Biochemist: The target is the ADF-H domain-containing protein from Dracunculus medinensis: MSAAQKIVLKNPQKLQEFYSNIHEKKIYSYVIFEISEDGTIVVDDEDYKSYADFFEKFVEISRGKKDCVYAMVDVEARRGTKKLVFILYCDEQTARRSSIEHFPLFSEMKKIFPSADLQLAAMQYRDIKEDKIKSRLNF

The starting nanobody, numbered sequentially, is: QVQLVESGGALVQPGGSLRLSCAASGFTLSFGLARWYRQAPGKEREWVAGMALDTGSKSYEDSVKGRFTISRDDARNTVYLQMNSLKPEDTAVYYCNVLGDGPYWGQGTQVTVSS

Co-folded model of the target and the binder:
Amino acid sequence: MSAAQKIVLKNPQKLQEFYSNIHEKKIYSYVIFEISEDGTIVVDDEDYKSYADFFEKFVEISRGKKDCVYAMVDVEARRGTKKLVFILYCDEQTARRSSIEHFPLFSEMKKIFPSADLQLAAMQYRDIKEDKIKSRLNF
Amino acid sequence: QVQLVESGGALVQPGGSLRLSCAASGFTLSFGLARWYRQAPGKEREWVAGMALDTGSKSYEDSVKGRFTISRDDARNTVYLQMNSLKPEDTAVYYCNVLGDGPYWGQGTQVTVSS
């Protein structure tokens, strides 16, 4: 079993750009991204879609990857207010086999942009379905 | 000061039960991944069970499914491994691991299953 490595992000400003484009400017409703072995944030997809469409795309992208996958997504709350959710998805097998220490990295990422309303490390897709996310946001 | 302290390892007969504890201090078990590993003499350390602290979702190595249960007590800031129907092949040093703001490891606790 290979030990995972600590990573320093090469382009951390991307997280502030994601936050601005999604939560402030509302150009996109989500971004799905991953971290390369050299610490580069790489966008897999970004668009303005429903949570259900985001979730379907997230499953499609992450199922095809050999490493953990991240997302930032706005979720509609009561009265049209949007709440930002920041997600790390790592199933147990992927977390054990990854060459990157994603959980400490996720903790560092949370410090780089204004805080999300929910930060979630999930190991199973059912934990990031819309009803589960809305429940954690106390809707 | 961040620390994980394991306890509960013992000598037990085959078929017996044992509960391991992993008490965390210096941080709260509210984020990340709690895991149990074990290492038998002459073998590589192997993963046994894991729990996503954010969601409570659990997973287990095939050889321990149905016999072992990972759990958490938030009030005691402690992760447990309940081990039932113990077998001689479960003999190992058991390590607690929490992966959150950084990887944290306990020192290990010895479980020996023998007549």

Structural biologist: All structures and binding changes here are computed, and none is confirmed by measurement.

Biochemist: Is the Gly100→Ile variant a stronger binder than the starting template?

Structural biologist: No, it is predicted to be weaker. This CDR3 glycine grazes the target's helical Phe103, Pro104 and Ser107. Isoleucine yields no reliable pose, perhaps for lack of room.

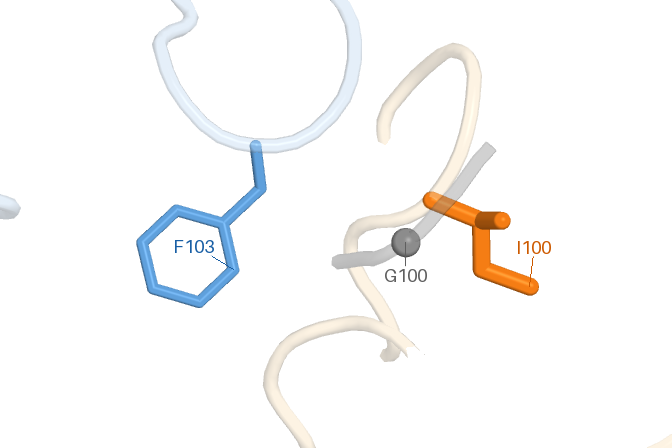
Gly100→Ile beside target Phe103, with the old side chain gray, the new one orange and target residues blue. The close-ups each come from a single predicted structure, whose polar contacts are dashed; the description keeps to bonds found in a majority of the models.

Biochemist: Would you expect Gly32→Gln to help engage the target?

Structural biologist: No, it should hinder engagement. Gly32, in CDR1, lightly touches target Phe103. With glutamine the docking becomes uncertain, so a side chain may not fit here.

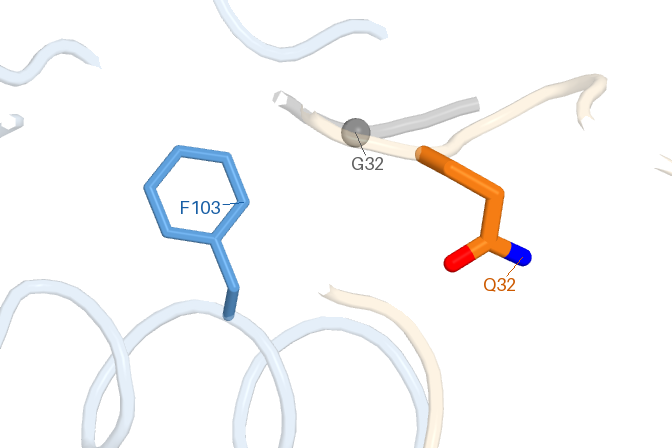
Gly32→Gln beside target Phe103.

Biochemist: How does predicted affinity change with Lys58→Thr?

Structural biologist: It rises, and this variant becomes the template. The CDR2 lysine only brushes target Gln124, while threonine brushes Glu92 and Met123 too. Such light contacts don't explain the gain.

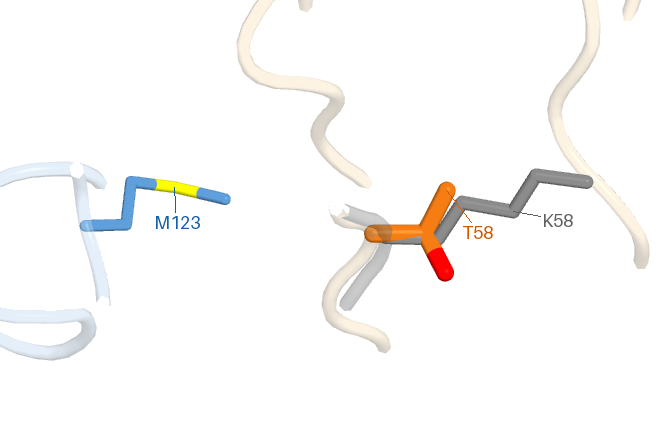
Lys58→Thr near target Met123.

Biochemist: Would Phe31→Ile strengthen the grip?

Structural biologist: No, the predicted grip is much weaker. This CDR1 ring rests against the target's Phe103 and Phe106, and isoleucine gives no dependable pose. A branched side chain probably cannot replace that aromatic packing.

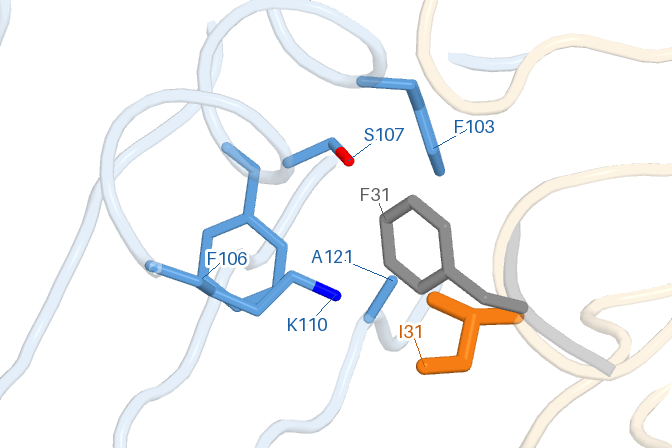
Phe31→Ile laid onto the template's pose, with target Phe103, Phe106 and Ser107.

Biochemist: Following Asp54→Glu, how does binding compare with the template?

Structural biologist: It is predicted to be far better, so we keep Glu54. In CDR2, aspartate packs against target Leu120 and Ala121 and hydrogen-bonds to the Ala121 backbone. Glutamate retains the Leu120 contact and the bond from its own backbone to target Arg136, but lets go of Ala121. The binder's Ala52 also loses target Met123. These losses leave the gain unexplained.

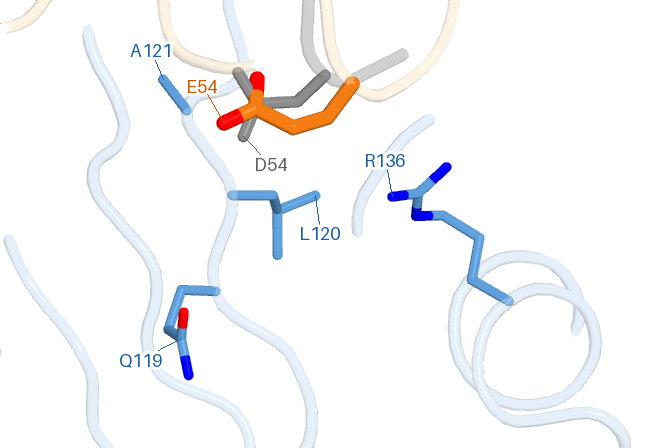
Asp54→Glu with target Leu120, Ala121 and Arg136.

Biochemist: Does Glu54→Ile outperform that template?

Structural biologist: Yes, in the prediction, and Ile54 is carried forward. The Leu120 packing and backbone bond to Arg136 persist. The binder's Leu33 loses target Ala95, but its Phe31 gains packing against Ser107 and Gln119 and a backbone-to-backbone hydrogen bond with Ala121. A nonpolar neighbor plausibly suits Leu120 and lets CDR1 settle against that strand.

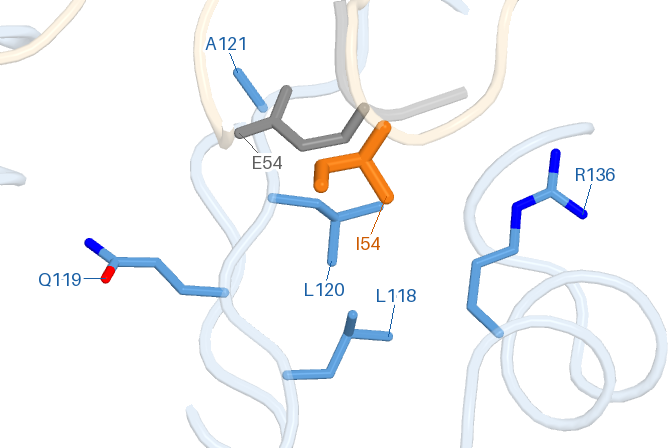
Glu54→Ile with target Gln119, Leu120, Ala121 and Arg136.

Biochemist: Is the Thr55→His variant a stronger binder?

Structural biologist: No, it is predicted to be far weaker. This CDR2 threonine packs against and hydrogen-bonds to target Asp127, while its backbone bonds to Arg136. Histidine leaves the pose unresolved, its ring perhaps too large for a spot that suits a small hydroxyl.

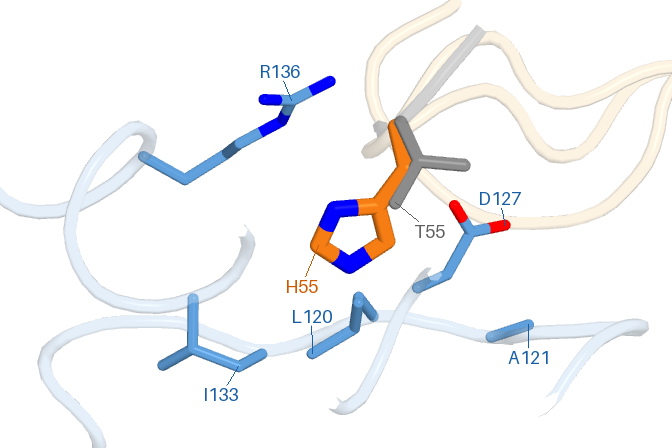
Thr55→His laid onto the template's pose, with target Asp127 and Arg136.

Biochemist: Should Gly50→His help engagement?

Structural biologist: No, it should hinder it severely. This CDR2 glycine just reaches target Met123. Histidine hydrogen-bonds to Glu92 and packs against Ala95, Arg96 and Met123, and the binder's Asp101 gains a bond to target Ser107. But its Phe31 loses Gln119 and Ala121, and its Thr58 loses a backbone bond to Gln124. The ring seems to shift the binder out of register.

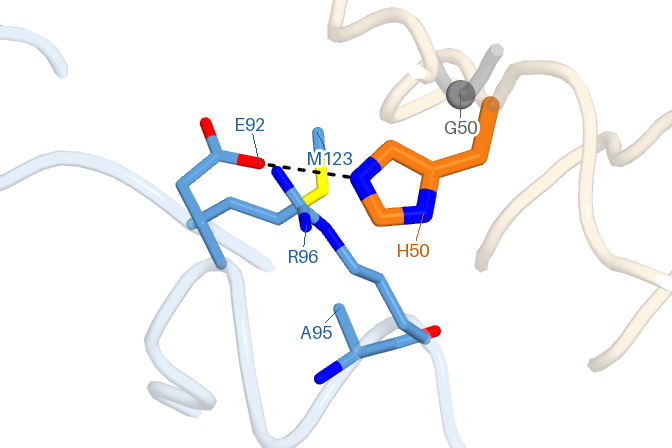
Gly50→His with target Glu92, Ala95, Arg96 and Met123.

Biochemist: Describe the change in predicted affinity from Arg35→Thr.

Structural biologist: It falls sharply. This CDR1 arginine hydrogen-bonds to the backbone of target Ala95, Arg97 and Ser98, where a helix runs into a loop. Threonine gives no trustworthy pose and is presumably too short to reach those carbonyls.

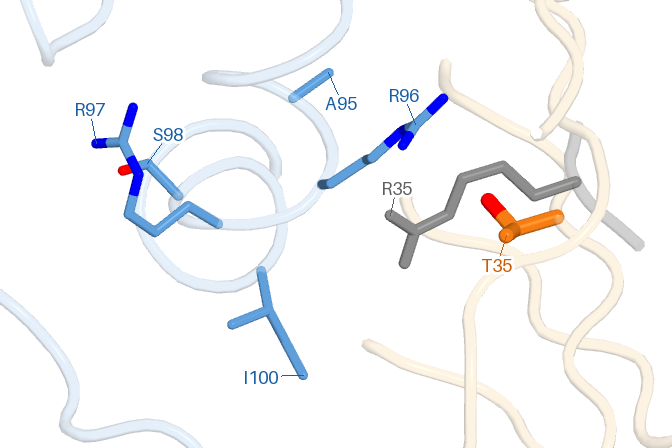
Arg35→Thr with target Ala95, Arg97 and Ser98.

Biochemist: Would Gly50→Tyr tighten the grip?

Structural biologist: No, the modelled grip weakens greatly. Where glycine only skims target Met123, tyrosine packs against it, Ala95 and Glu92, also hydrogen-bonding to Glu92. The binder's Asp101 again bonds to Ser107, but its Phe31 loses Gln119 and its Ser59 loses Glu92. The new contacts apparently cost more than they bring.

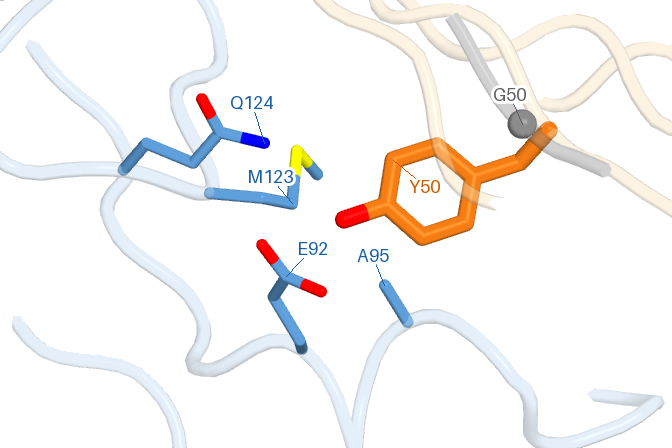
Gly50→Tyr with target Glu92, Ala95 and Met123.

Biochemist: How does binding compare after Gly100→Trp?

Structural biologist: It is computed to be far worse than the template's. Glycine's light touch on target Phe103, Pro104 and Ser107 gives way to an uncertain pose, as with isoleucine. CDR3 may need glycine's smallness or flexibility beside this helix.

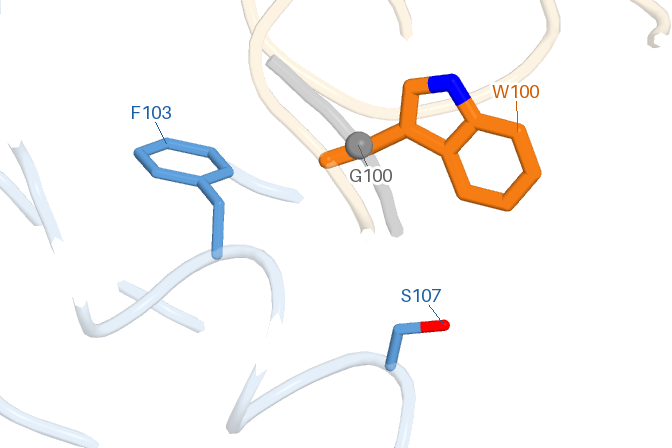
Gly100→Trp laid onto the template's pose, with target Phe103 and Ser107.

Biochemist: Does the Ser59→Arg variant outperform the template?

Structural biologist: No, it is predicted to underperform badly. Ser59, in CDR2, sits against target Glu92. Arginine could in principle pair with that acid, yet no convincing pose emerges. Crowding or repulsion from nearby target Arg96 may be responsible.

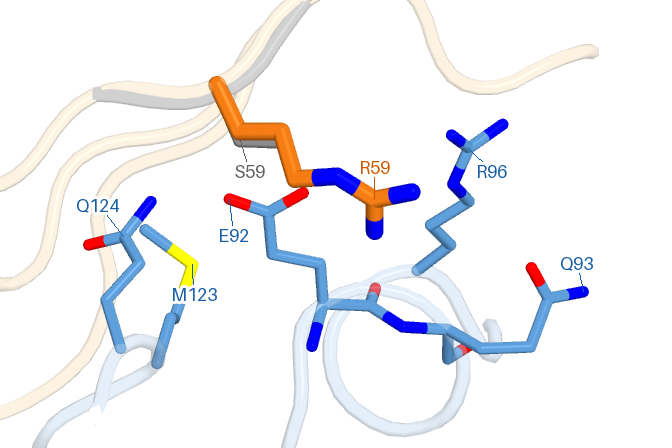
Ser59→Arg laid onto the template's pose, with target Glu92 and Arg96.

Biochemist: Is Gly32→Ile a stronger binder?

Structural biologist: No, the prediction is far weaker. Glycine now grazes target Phe103 and Ala121, and isoleucine cannot be docked reliably. Since polar glutamine also loses, the obstacle is probably size or backbone shape.

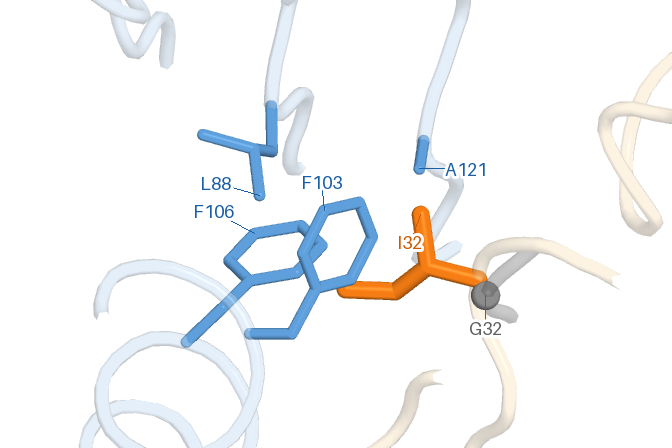
Gly32→Ile laid onto the template's pose, with target Phe103 and Ala121.

Biochemist: Would you expect Gly50→Pro to help?

Structural biologist: No, it should hinder engagement greatly. Proline turns a faint contact with target Met123 into packing against it and Arg96. However, the binder's Phe31 loses its bond to Ala121, and its Arg35 those to Arg97 and Ser98. Like histidine and tyrosine, proline seems to disturb contacts elsewhere.

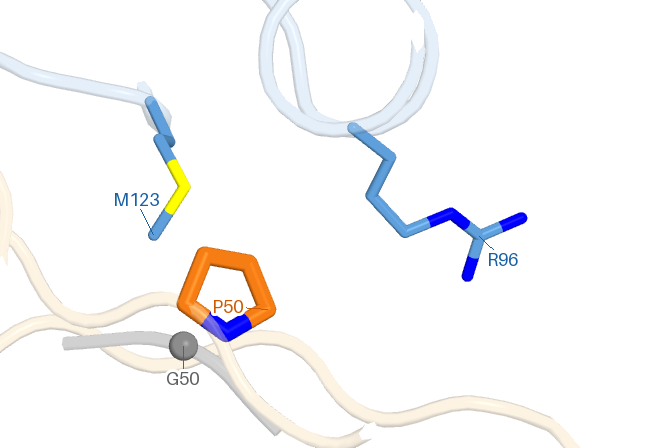
Gly50→Pro with target Arg96 and Met123.

Biochemist: What does Leu99→Tyr do to predicted affinity?

Structural biologist: It drops steeply. This CDR3 leucine nestles against the target's Ile100 and Phe103. Tyrosine produces no credible pose, possibly because its larger ring and hydroxyl fit that greasy patch poorly.

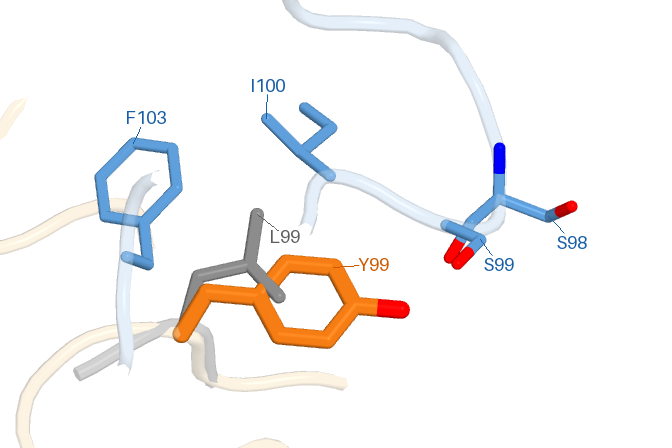
Leu99→Tyr laid onto the template's pose, with target Ile100 and Phe103.

Biochemist: Which design comes out best overall?

Structural biologist: Asp54→Ile + Lys58→Thr, which has a confidently modelled interface and is predicted to bind far better than the start: QVQLVESGGALVQPGGSLRLSCAASGFTLSFGLARWYRQAPGKEREWVAGMALITGSTSYEDSVKGRFTISRDDARNTVYLQMNSLKPEDTAVYYCNVLGDGPYWGQGTQVTVSS

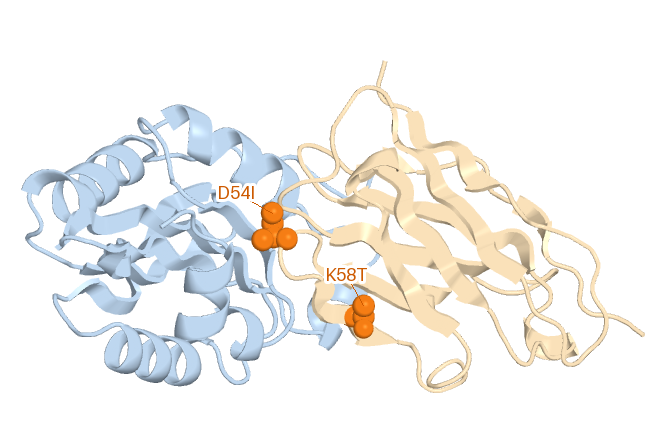
The final complex, with the target pale blue, the binder pale orange and the changed side chains as orange spheres.

Biochemist: What does this target want from a binder?

Structural biologist: The predictions favor nonpolar packing: an aromatic at binder position 31 against target Phe106, leucine at 99 against Ile100 and Phe103, and isoleucine at 54 against Leu120. The binder's Leu33 and Trp47 also pack, against Phe103 and Met123 and against Arg96 respectively, though neither is varied.

For polar contacts, they favor the long Arg35 reaching the target backbone, the small Thr55 bonding to Asp127, Thr58 with its backbone bond to Gln124, and the compact Ser59 beside Glu92.

They disfavor bulkier residues at binder positions 55, 59 and 99, and every replacement tried for Gly32, Gly50 and Gly100. Those glycines look like chances to add contacts, but seem to let the surrounding residues seat properly.